# Substitutions in a minibinder against a nitrite reductase small subunit

The target was the small subunit of NAD(P)H nitrite reductase from Bacillales, or possibly one domain of it.

Target sequence: MLQTKEKIKVMRAEDLPIQIGKEVQMKDMSIALFRLSNGDIRAVENRCPHKNGPLAEGIVSGEFVFCPLHDWKISLLTGEVQKPDDGCIQTYEVEVIDGDIYIYM

Starting minibinder: GPEELAAFVRRLAELIEQLVRPFPGLARALAREFERRVAARGITDDEELVEMYFEFKREVMRIAERLKQ

This is the structural model for those sequences.
């Protein structure tokens, strides 16, 4: 019954292009939102752990985004940086309700 | 769809141009070569396209490094 996360409406799902990331600016943080080629919608922190590259501007392929600064490959499913690099980023739960995308934070 | 793939190819070609921007003739030629290779191979799979992009980028980066010397 007690909710520990806020549910935030961000945009229409039909307005999110496949494989092109969208920055969602919150008060305290920047989130990168992606629609993958299989239709899945993923939300991650919009900051590469290496040099804070804007992941929303990165190339997307499969479940991965490549940071535009140094091509670090990061899973949008787990937030884990792929070898040979190291690190992780925060991921956020996403839900589509009546065609609207919500992020839980 | 085909429009989305074409837009993605153009975006990748623009990124290639940026790698050698001080040399605009070369930049355009390399971007056209990338597009030609995509067309010649009939790539319709985005994962294969991205693999090809990074292989091509590695070639371009070697050229760019020599030009800085």
């Amino acid at each position: 019954m007690l909710q520990t996360k806020e549910k935030i409406k961000v945009m229409r799902a039909e307005d999110l292009p496949i494989q092109i990331g969208k920055e969602v600016q919150m008060k305290d943080m920047s989130i990168a939102l992606f629609r993958l080629s299989n239709g899945d919608i993923r939300a991650v922190e919009n900051r590469c752990p290496h040099k804070n590259g804007p992941l929303a501007e990165g190339i997307v392929s499969g479940e991965f985004v490549f940071c535009p600064l140094h091509d670090w490959k990061i899973s949008l499913l787990t937030g884990e940086v792929q070898k040979p690099d190291d690190g992780c980023i925060q991921t956020y739960e996403v839900e589509v309700i009546d065609g609207d995308i919500y992020i839980y934070m | 769809g085909p429009e989305e793939l074409a837009a993605f190819v153009r975006r990748l070609a623009e990124l290639i141009e940026q790698l050698v921007r001080p040399f605009p003739g070369l930049a355009r030629a390399l971007a056209r070569e990338f597009e030609r290779r995509v067309a010649a191979r009939g790539i319709t799979d985005d994962e294969e396209l991205v693999e090809m992009y990074f292989e091509f980028k590695r070639e371009v980066m070697r050229i760019a490094e020599r030009l800085k010397q």

All structures and binding changes described here were predicted by computation, and none was observed in an experiment.

## The binder's helix 3

Asp46Phe had a clear predicted consequence for complex formation: a large gain. In helix 3 of the binder, Asp46 had hydrogen-bonded to the target's Gln19 and rested against it. The phenylalanine gave up that bond but lay against the target's Ile18, Gln19 and Ser37, all loop residues. Covering this wider patch with a nonpolar ring was probably worth more than the bond, and it also spared a carboxylate the cost of shedding water. Although the binder's Phe8 lost contact with the target's Ile59, this mutant became the reference.

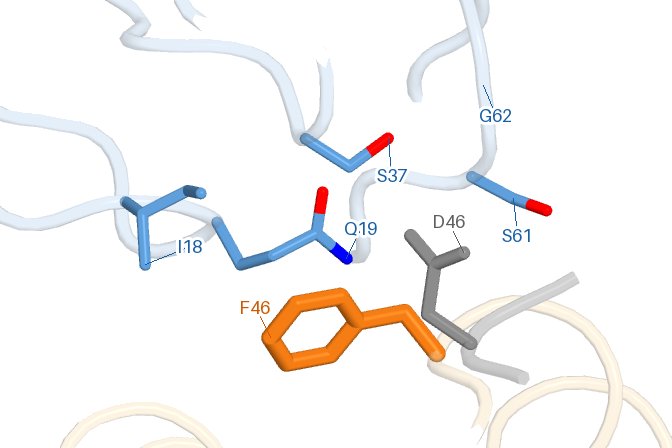
Asp46Phe with the target's Ile18, Gln19, Ser37, Ser61 and Gly62, showing the old side chain in gray, the new one in orange and target residues in blue. Throughout, dashed lines are the polar contacts of just the one model drawn; the description keeps to bonds found in a majority of the models.

With Phe54Ser present, the binder's predicted hold on the target loosened greatly. Phe54, farther along helix 3, had sat against the target's Phe66 and Asp71. The serine mutant could not be placed reliably on the target, so its contacts were unknown. A small hydroxyl side chain presumably could not replace the ring's cover over Phe66.

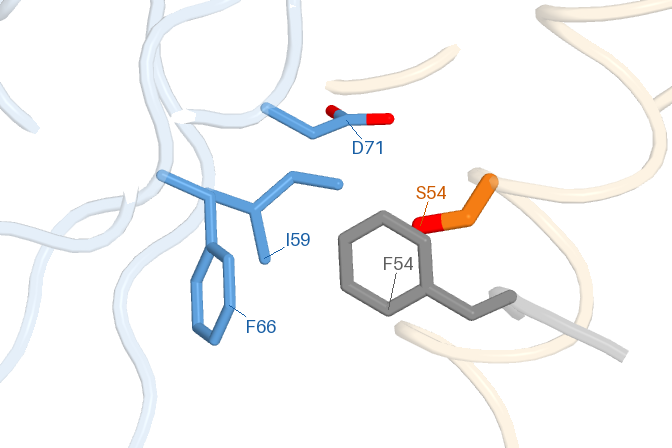
Phe54Ser beside the target's Ile59, Phe66 and Asp71.

When introduced into the binder, Phe54Trp had little effect on predicted binding. The indole kept the contacts with the target's Phe66 and Asp71 and also reached Ile59. The site evidently had room for a larger aromatic group, but the added surface brought no clear benefit, and the reference kept Phe54.

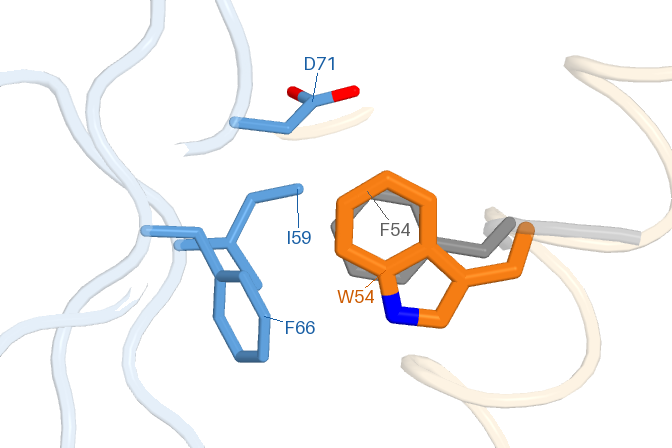
Phe54Trp with the target's Ile59, Phe66 and Asp71.

What Phe54Val did was sharply reduce predicted binding. No dependable arrangement of the complex emerged. Valine is nonpolar, but it is short and branches close to the backbone, so it probably could not span the distance to the target's Phe66. Hydrophobic character alone appeared insufficient here.

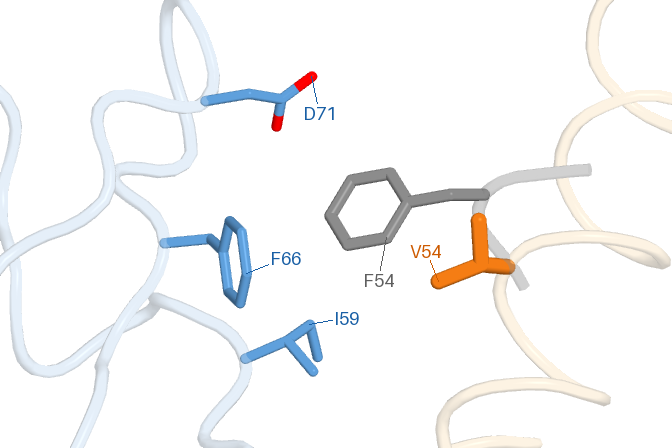
Phe54Val near the target's Ile59, Phe66 and Asp71.

## Around the target's Ile18, Gln19, Ser61 and Phe66

With Glu4Leu, the binder was expected to bind less tightly than the reference. Glu4, near the start of helix 1, had leaned on the target's Ile18, and the leucine did the same, so the contacts did not explain the loss. Glutamate may have suited the position for other reasons, since a negative charge tends to stabilize the amino end of a helix.

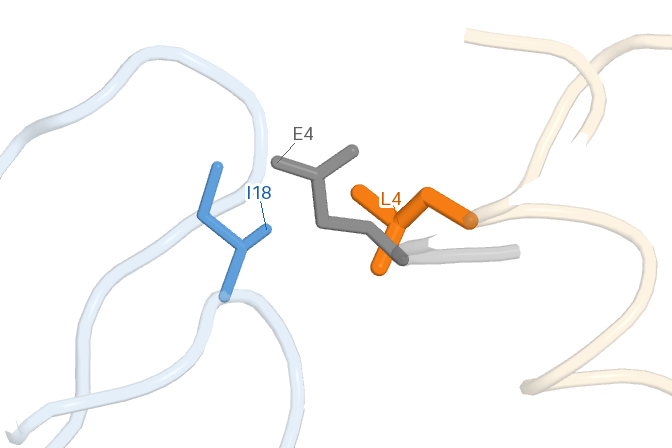
Glu4Leu next to the target's Ile18.

Phe46Thr was predicted to make the binder far weaker than the reference. The ring that had covered the target's Ile18, Gln19 and Ser37 was gone, and the modelled complex was too uncertain to interpret. Threonine was probably too small and polar to fill that space, and its branched side chain is also a poor fit for helices.

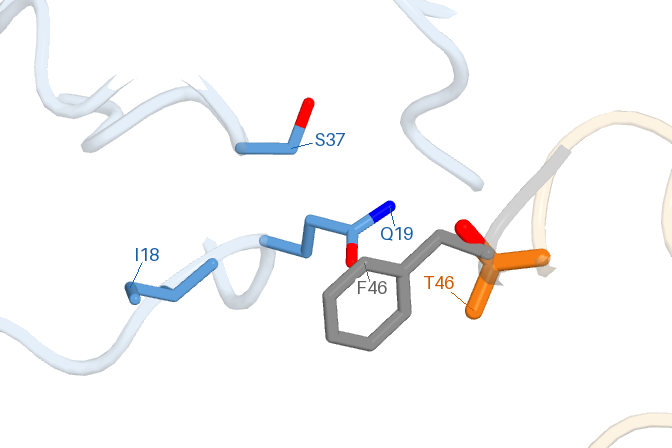
Phe46Thr with the target's Ile18, Gln19 and Ser37.

For Phe8Gln, the computed consequence for complex formation was a loss. Phe8 in helix 1 had rested on the target's Gln19, whereas the glutamine only grazed Gln19 and Val60. The binder's Arg11 gained a hydrogen bond to the backbone of the target's Gly58, but this apparently did not repay the loss of the ring's broad, flat contact.

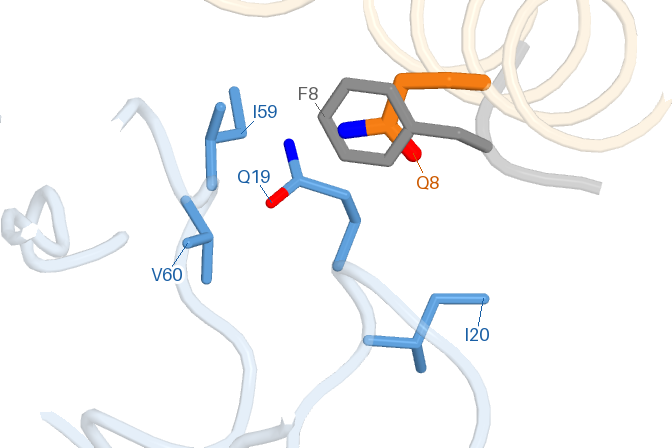
Phe8Gln among the target's Gln19, Ile20, Ile59 and Val60.

Once Phe54Tyr was in place, the binder's modelled grip on the target loosened. The tyrosine kept the contacts with the target's Phe66 and Asp71, added Ile59, and hydrogen-bonded to Asp71. The binder's Glu47 also gained a hydrogen bond to the target's Ser37. These additions did not account for a worse result. One possibility was that drawing the hydroxyl out of water cost more than its new bond returned.

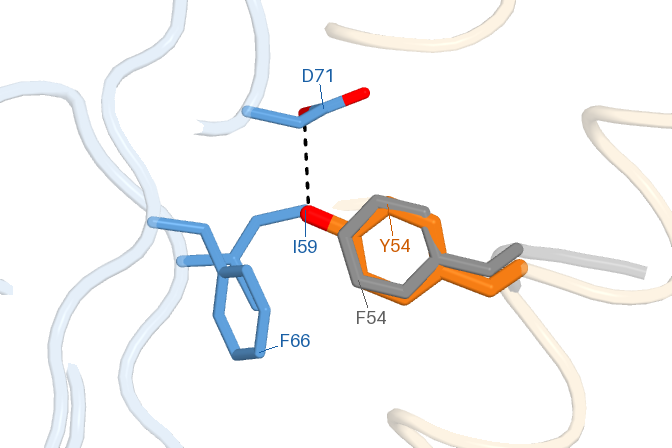
Phe54Tyr alongside the target's Ile59, Phe66 and Asp71.

Introducing Phe46Ser severely impaired predicted binding. Where the phenylalanine had covered the target's Ile18, Gln19 and Ser37, the serine merely brushed Gln19. Helix 1 was affected too, as the binder's Glu4 came away from Ile18 and its Phe8 from Gln19. Together with the aspartate and threonine results, this suggested that position 46 needed nonpolar bulk, which may also have helped seat helix 1 against the same loop.

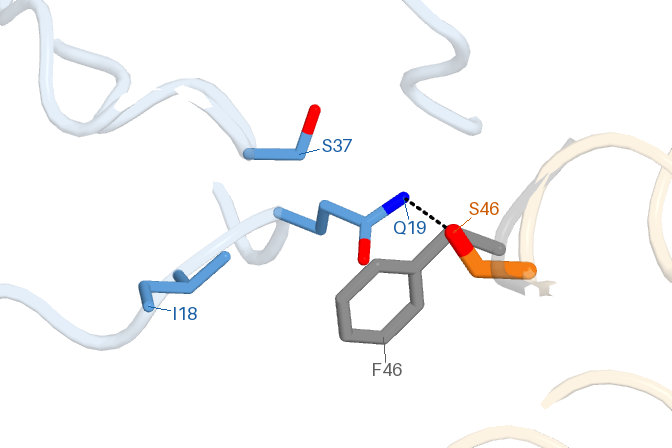
Phe46Ser with the target's Ile18, Gln19 and Ser37.

The effect of Glu47Trp was to cut computed binding heavily. Glu47 in helix 3 had made only glancing contact with the target's Ser61 and Gly62, and the tryptophan settled against Ser61. That change did not explain so large a loss. A bulky ring may have been poorly suited to this small, polar patch, where a glutamate could remain in water.

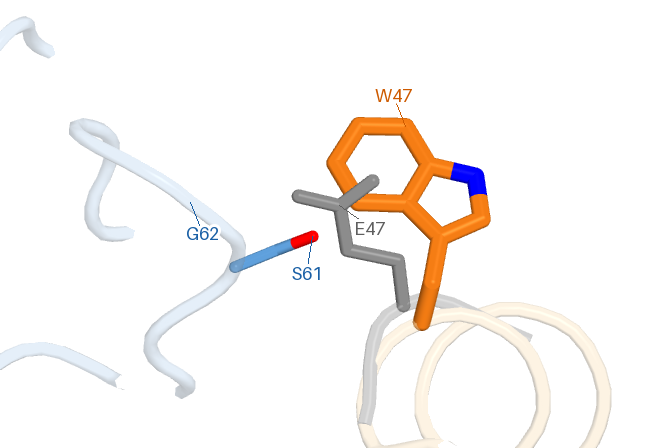
Glu47Trp beside the target's Ser61 and Gly62.

## The binder's helix 1

With Leu15His, the binder was expected to bind more tightly than the reference. Leu15 in helix 1 had lain against the target's Ile59. The histidine preserved that contact and added a hydrogen bond to the backbone of the target's Glu57. Imidazole offers both a flat face and polar nitrogens, which probably suited a spot where a nonpolar side chain adjoined accessible backbone. This mutant, carrying Phe46 and His15, became the reference.

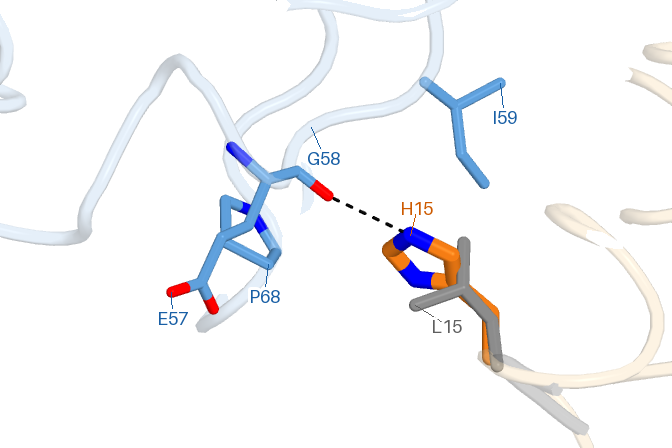
Leu15His with the target's Glu57, Gly58, Ile59 and Pro68.

Leu12Arg left the binder with a much lower predicted affinity than the new reference. Leu12 in helix 1 had been one of the nonpolar side chains surrounding the target's Ile59. The arginine mutant yielded no trustworthy bound structure. A long, charged side chain would probably have been both crowded and deprived of water in that cluster.

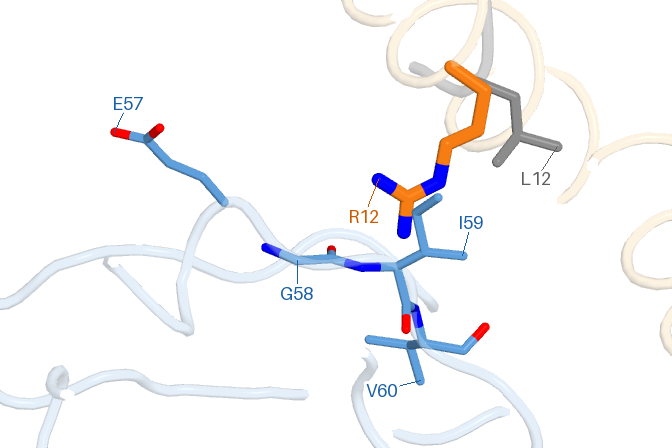
Leu12Arg, laid onto the earlier design's pose, with the target's Glu57, Gly58, Ile59 and Val60.

The predicted consequence of Ala7Trp for complex formation was a large loss. Ala7 in helix 1 had scarcely reached the target's Ile20, and the tryptophan lay against the target's Pro17 instead. Aromatic rings often pair well with proline, so this contact gave no obvious reason for the result. The added bulk may have interfered with how the helix sat along the loop.

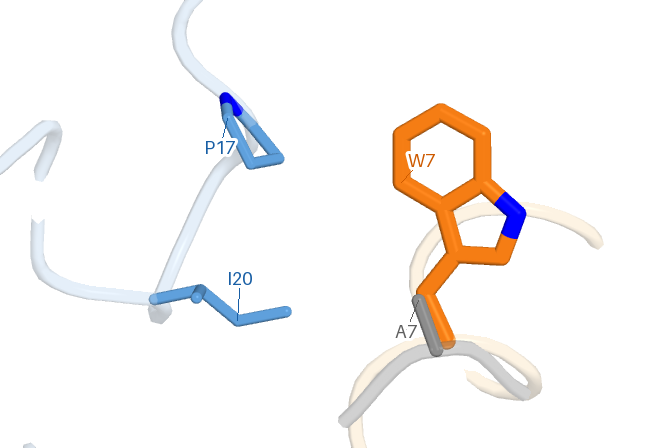
Ala7Trp near the target's Pro17 and Ile20.

With Glu4Trp present, the binder's computed hold on the target slackened markedly. The tryptophan retained the glutamate's contact with the target's Ile18 and extended to Pro17, so again the contacts left the loss unexplained. Both leucine and tryptophan had now fared worse at position 4, suggesting that its charge or polarity mattered more than extra nonpolar surface.

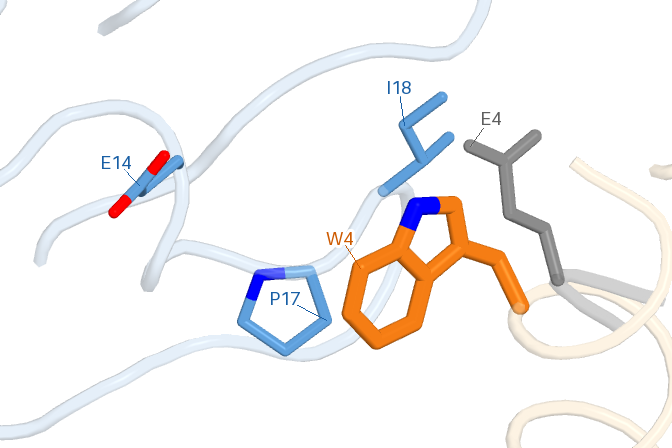
Glu4Trp with the target's Glu14, Pro17 and Ile18.

## Around the target's Asp71 and Ile59

When introduced into the reference, Lys57His impaired predicted binding. The binder's Lys57, in helix 3, had formed a salt bridge with the target's Asp71, and the histidine replaced it with a hydrogen bond. Contacts also shifted elsewhere. In helix 1, Glu4 and Arg11 gained hydrogen bonds to the target backbone at Ile18 and Gly58 respectively, and Phe8 reached the target's Ile20. In helix 3, Phe46 left the target's Ser37 and Val50 left its Ile59. Being shorter than lysine and mostly uncharged, histidine was probably a poorer partner for the carboxylate.

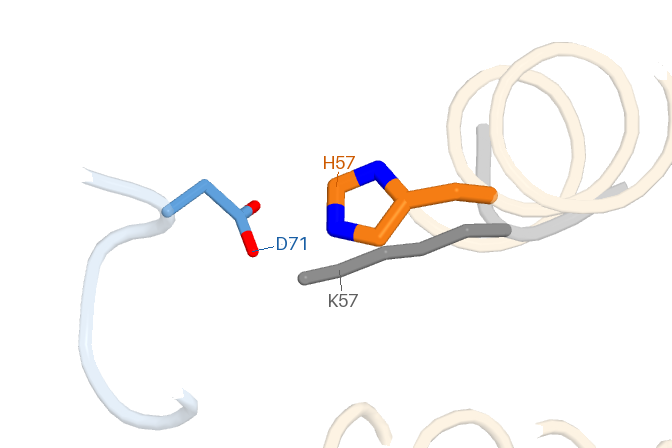
Lys57His opposite the target's Asp71.

What Phe54Asp did was greatly weaken modelled binding. No reliable placement on the target was found. The substitution removed the ring from the target's Phe66 and would have put a negative charge near its Asp71, so lost packing and repulsion could both have contributed.

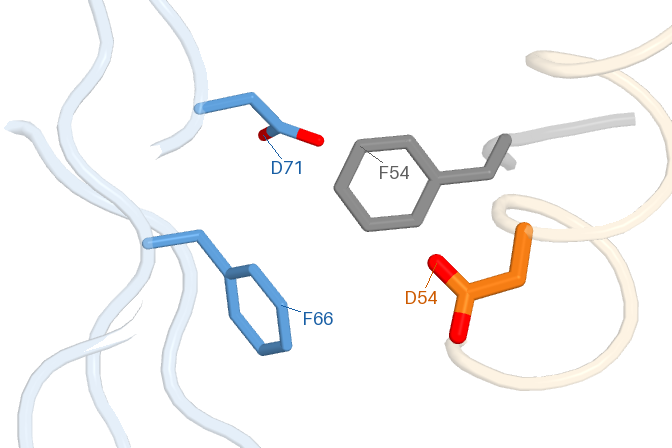
Phe54Asp with the target's Phe66 and Asp71.

With Arg11Phe, the binder was expected to hold the target more tightly. In the reference, Arg11 of helix 1 had hydrogen-bonded to the backbone of the target's Ala56 and leaned on its Glu57. The phenylalanine lay instead against the target's Ile20, Gly58 and Ile59. Glycine has no side chain, so it probably let the ring sit close between the two isoleucines. The gain came even though the binder's Phe46 lost contact with the target's Ser37 and Glu47 lost a hydrogen bond to the backbone of the target's Gly62. This mutant became the reference, retaining Phe46 and His15.

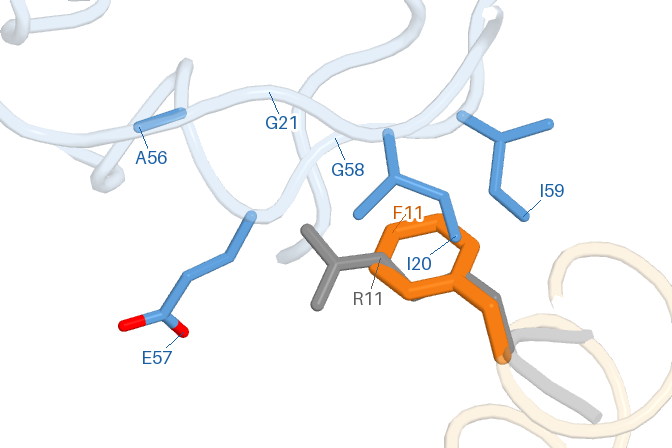
Arg11Phe among the target's Ile20, Gly21, Ala56, Glu57, Gly58 and Ile59.

Leu12Tyr was predicted to make the binder far looser than this reference. Leucine had fitted against the target's Ile59, whereas the tyrosine mutant gave no credible bound arrangement. Like arginine, tyrosine is larger than leucine and has a polar tip, so the two results pointed to a snug, nonpolar space without separating size from polarity.

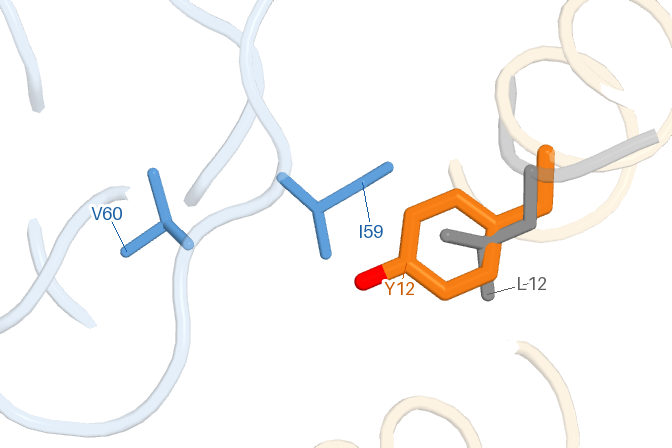
Leu12Tyr next to the target's Ile59 and Val60.

For Phe54His, the predicted effect on complex formation was a loss. The imidazole still met the target's Phe66 but no longer rested on Asp71. Keeping a ring apparently limited the damage compared with serine, valine or aspartate, but this smaller, more polar one did not match phenylalanine, which stayed in place.

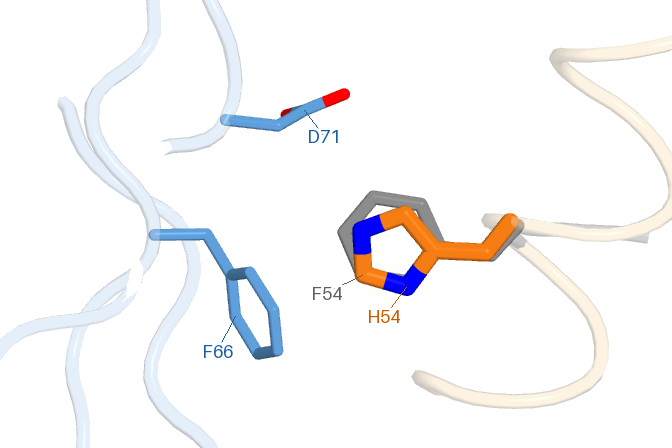
Phe54His beside the target's Phe66 and Asp71.

## The interface as a whole

The best design combined Arg11Phe + Leu15His + Asp46Phe. It was predicted to bind far better than the starting minibinder, and its interface was modelled with confidence.

Final sequence: GPEELAAFVRFLAEHIEQLVRPFPGLARALAREFERRVAARGITDFEELVEMYFEFKREVMRIAERLKQ

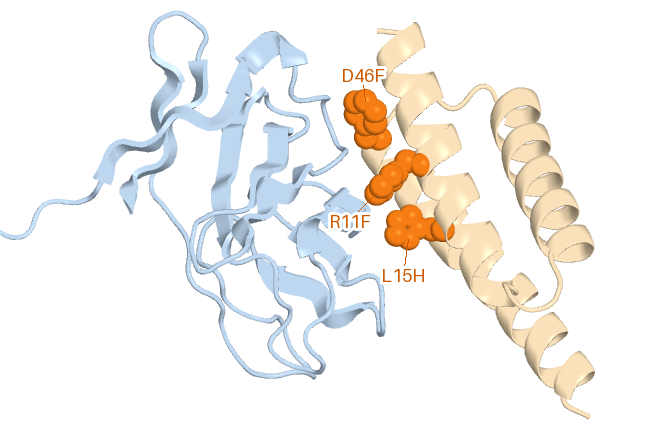
The whole final complex, with the target in pale blue, the binder in pale orange and the side chains that differ from the start as orange spheres.

The predictions favored a largely nonpolar surface enclosing the target's Ile59, formed by the binder's Phe11, Leu12, His15, Val50 and Tyr53. Position 11 did better with an aromatic ring over the target's Ile20 and Gly58. Position 12 preferred leucine to larger side chains with polar tips, and position 15 benefited from a ring that could also hydrogen-bond to the backbone of the target's Glu57. Val50 and Tyr53 were never varied, so their preferences remained unknown.

On either side of that center, the predictions favored phenylalanine at binder positions 8 and 46, against the target's loop at Ile18 and Gln19, and phenylalanine or tryptophan at position 54, against its Phe66. Lysine at position 57 was the preferred partner for the target's Asp71, probably because of its positive charge.

They disfavored small side chains at binder positions 46 and 54, more polar rings at 54, glutamine at 8, leucine at 4, and tryptophan at the peripheral positions 4, 7 and 47. Added contacts did not by themselves improve predicted binding. The gains came where a ring covered nonpolar target surface, or where a backbone hydrogen bond was added while the existing packing was kept.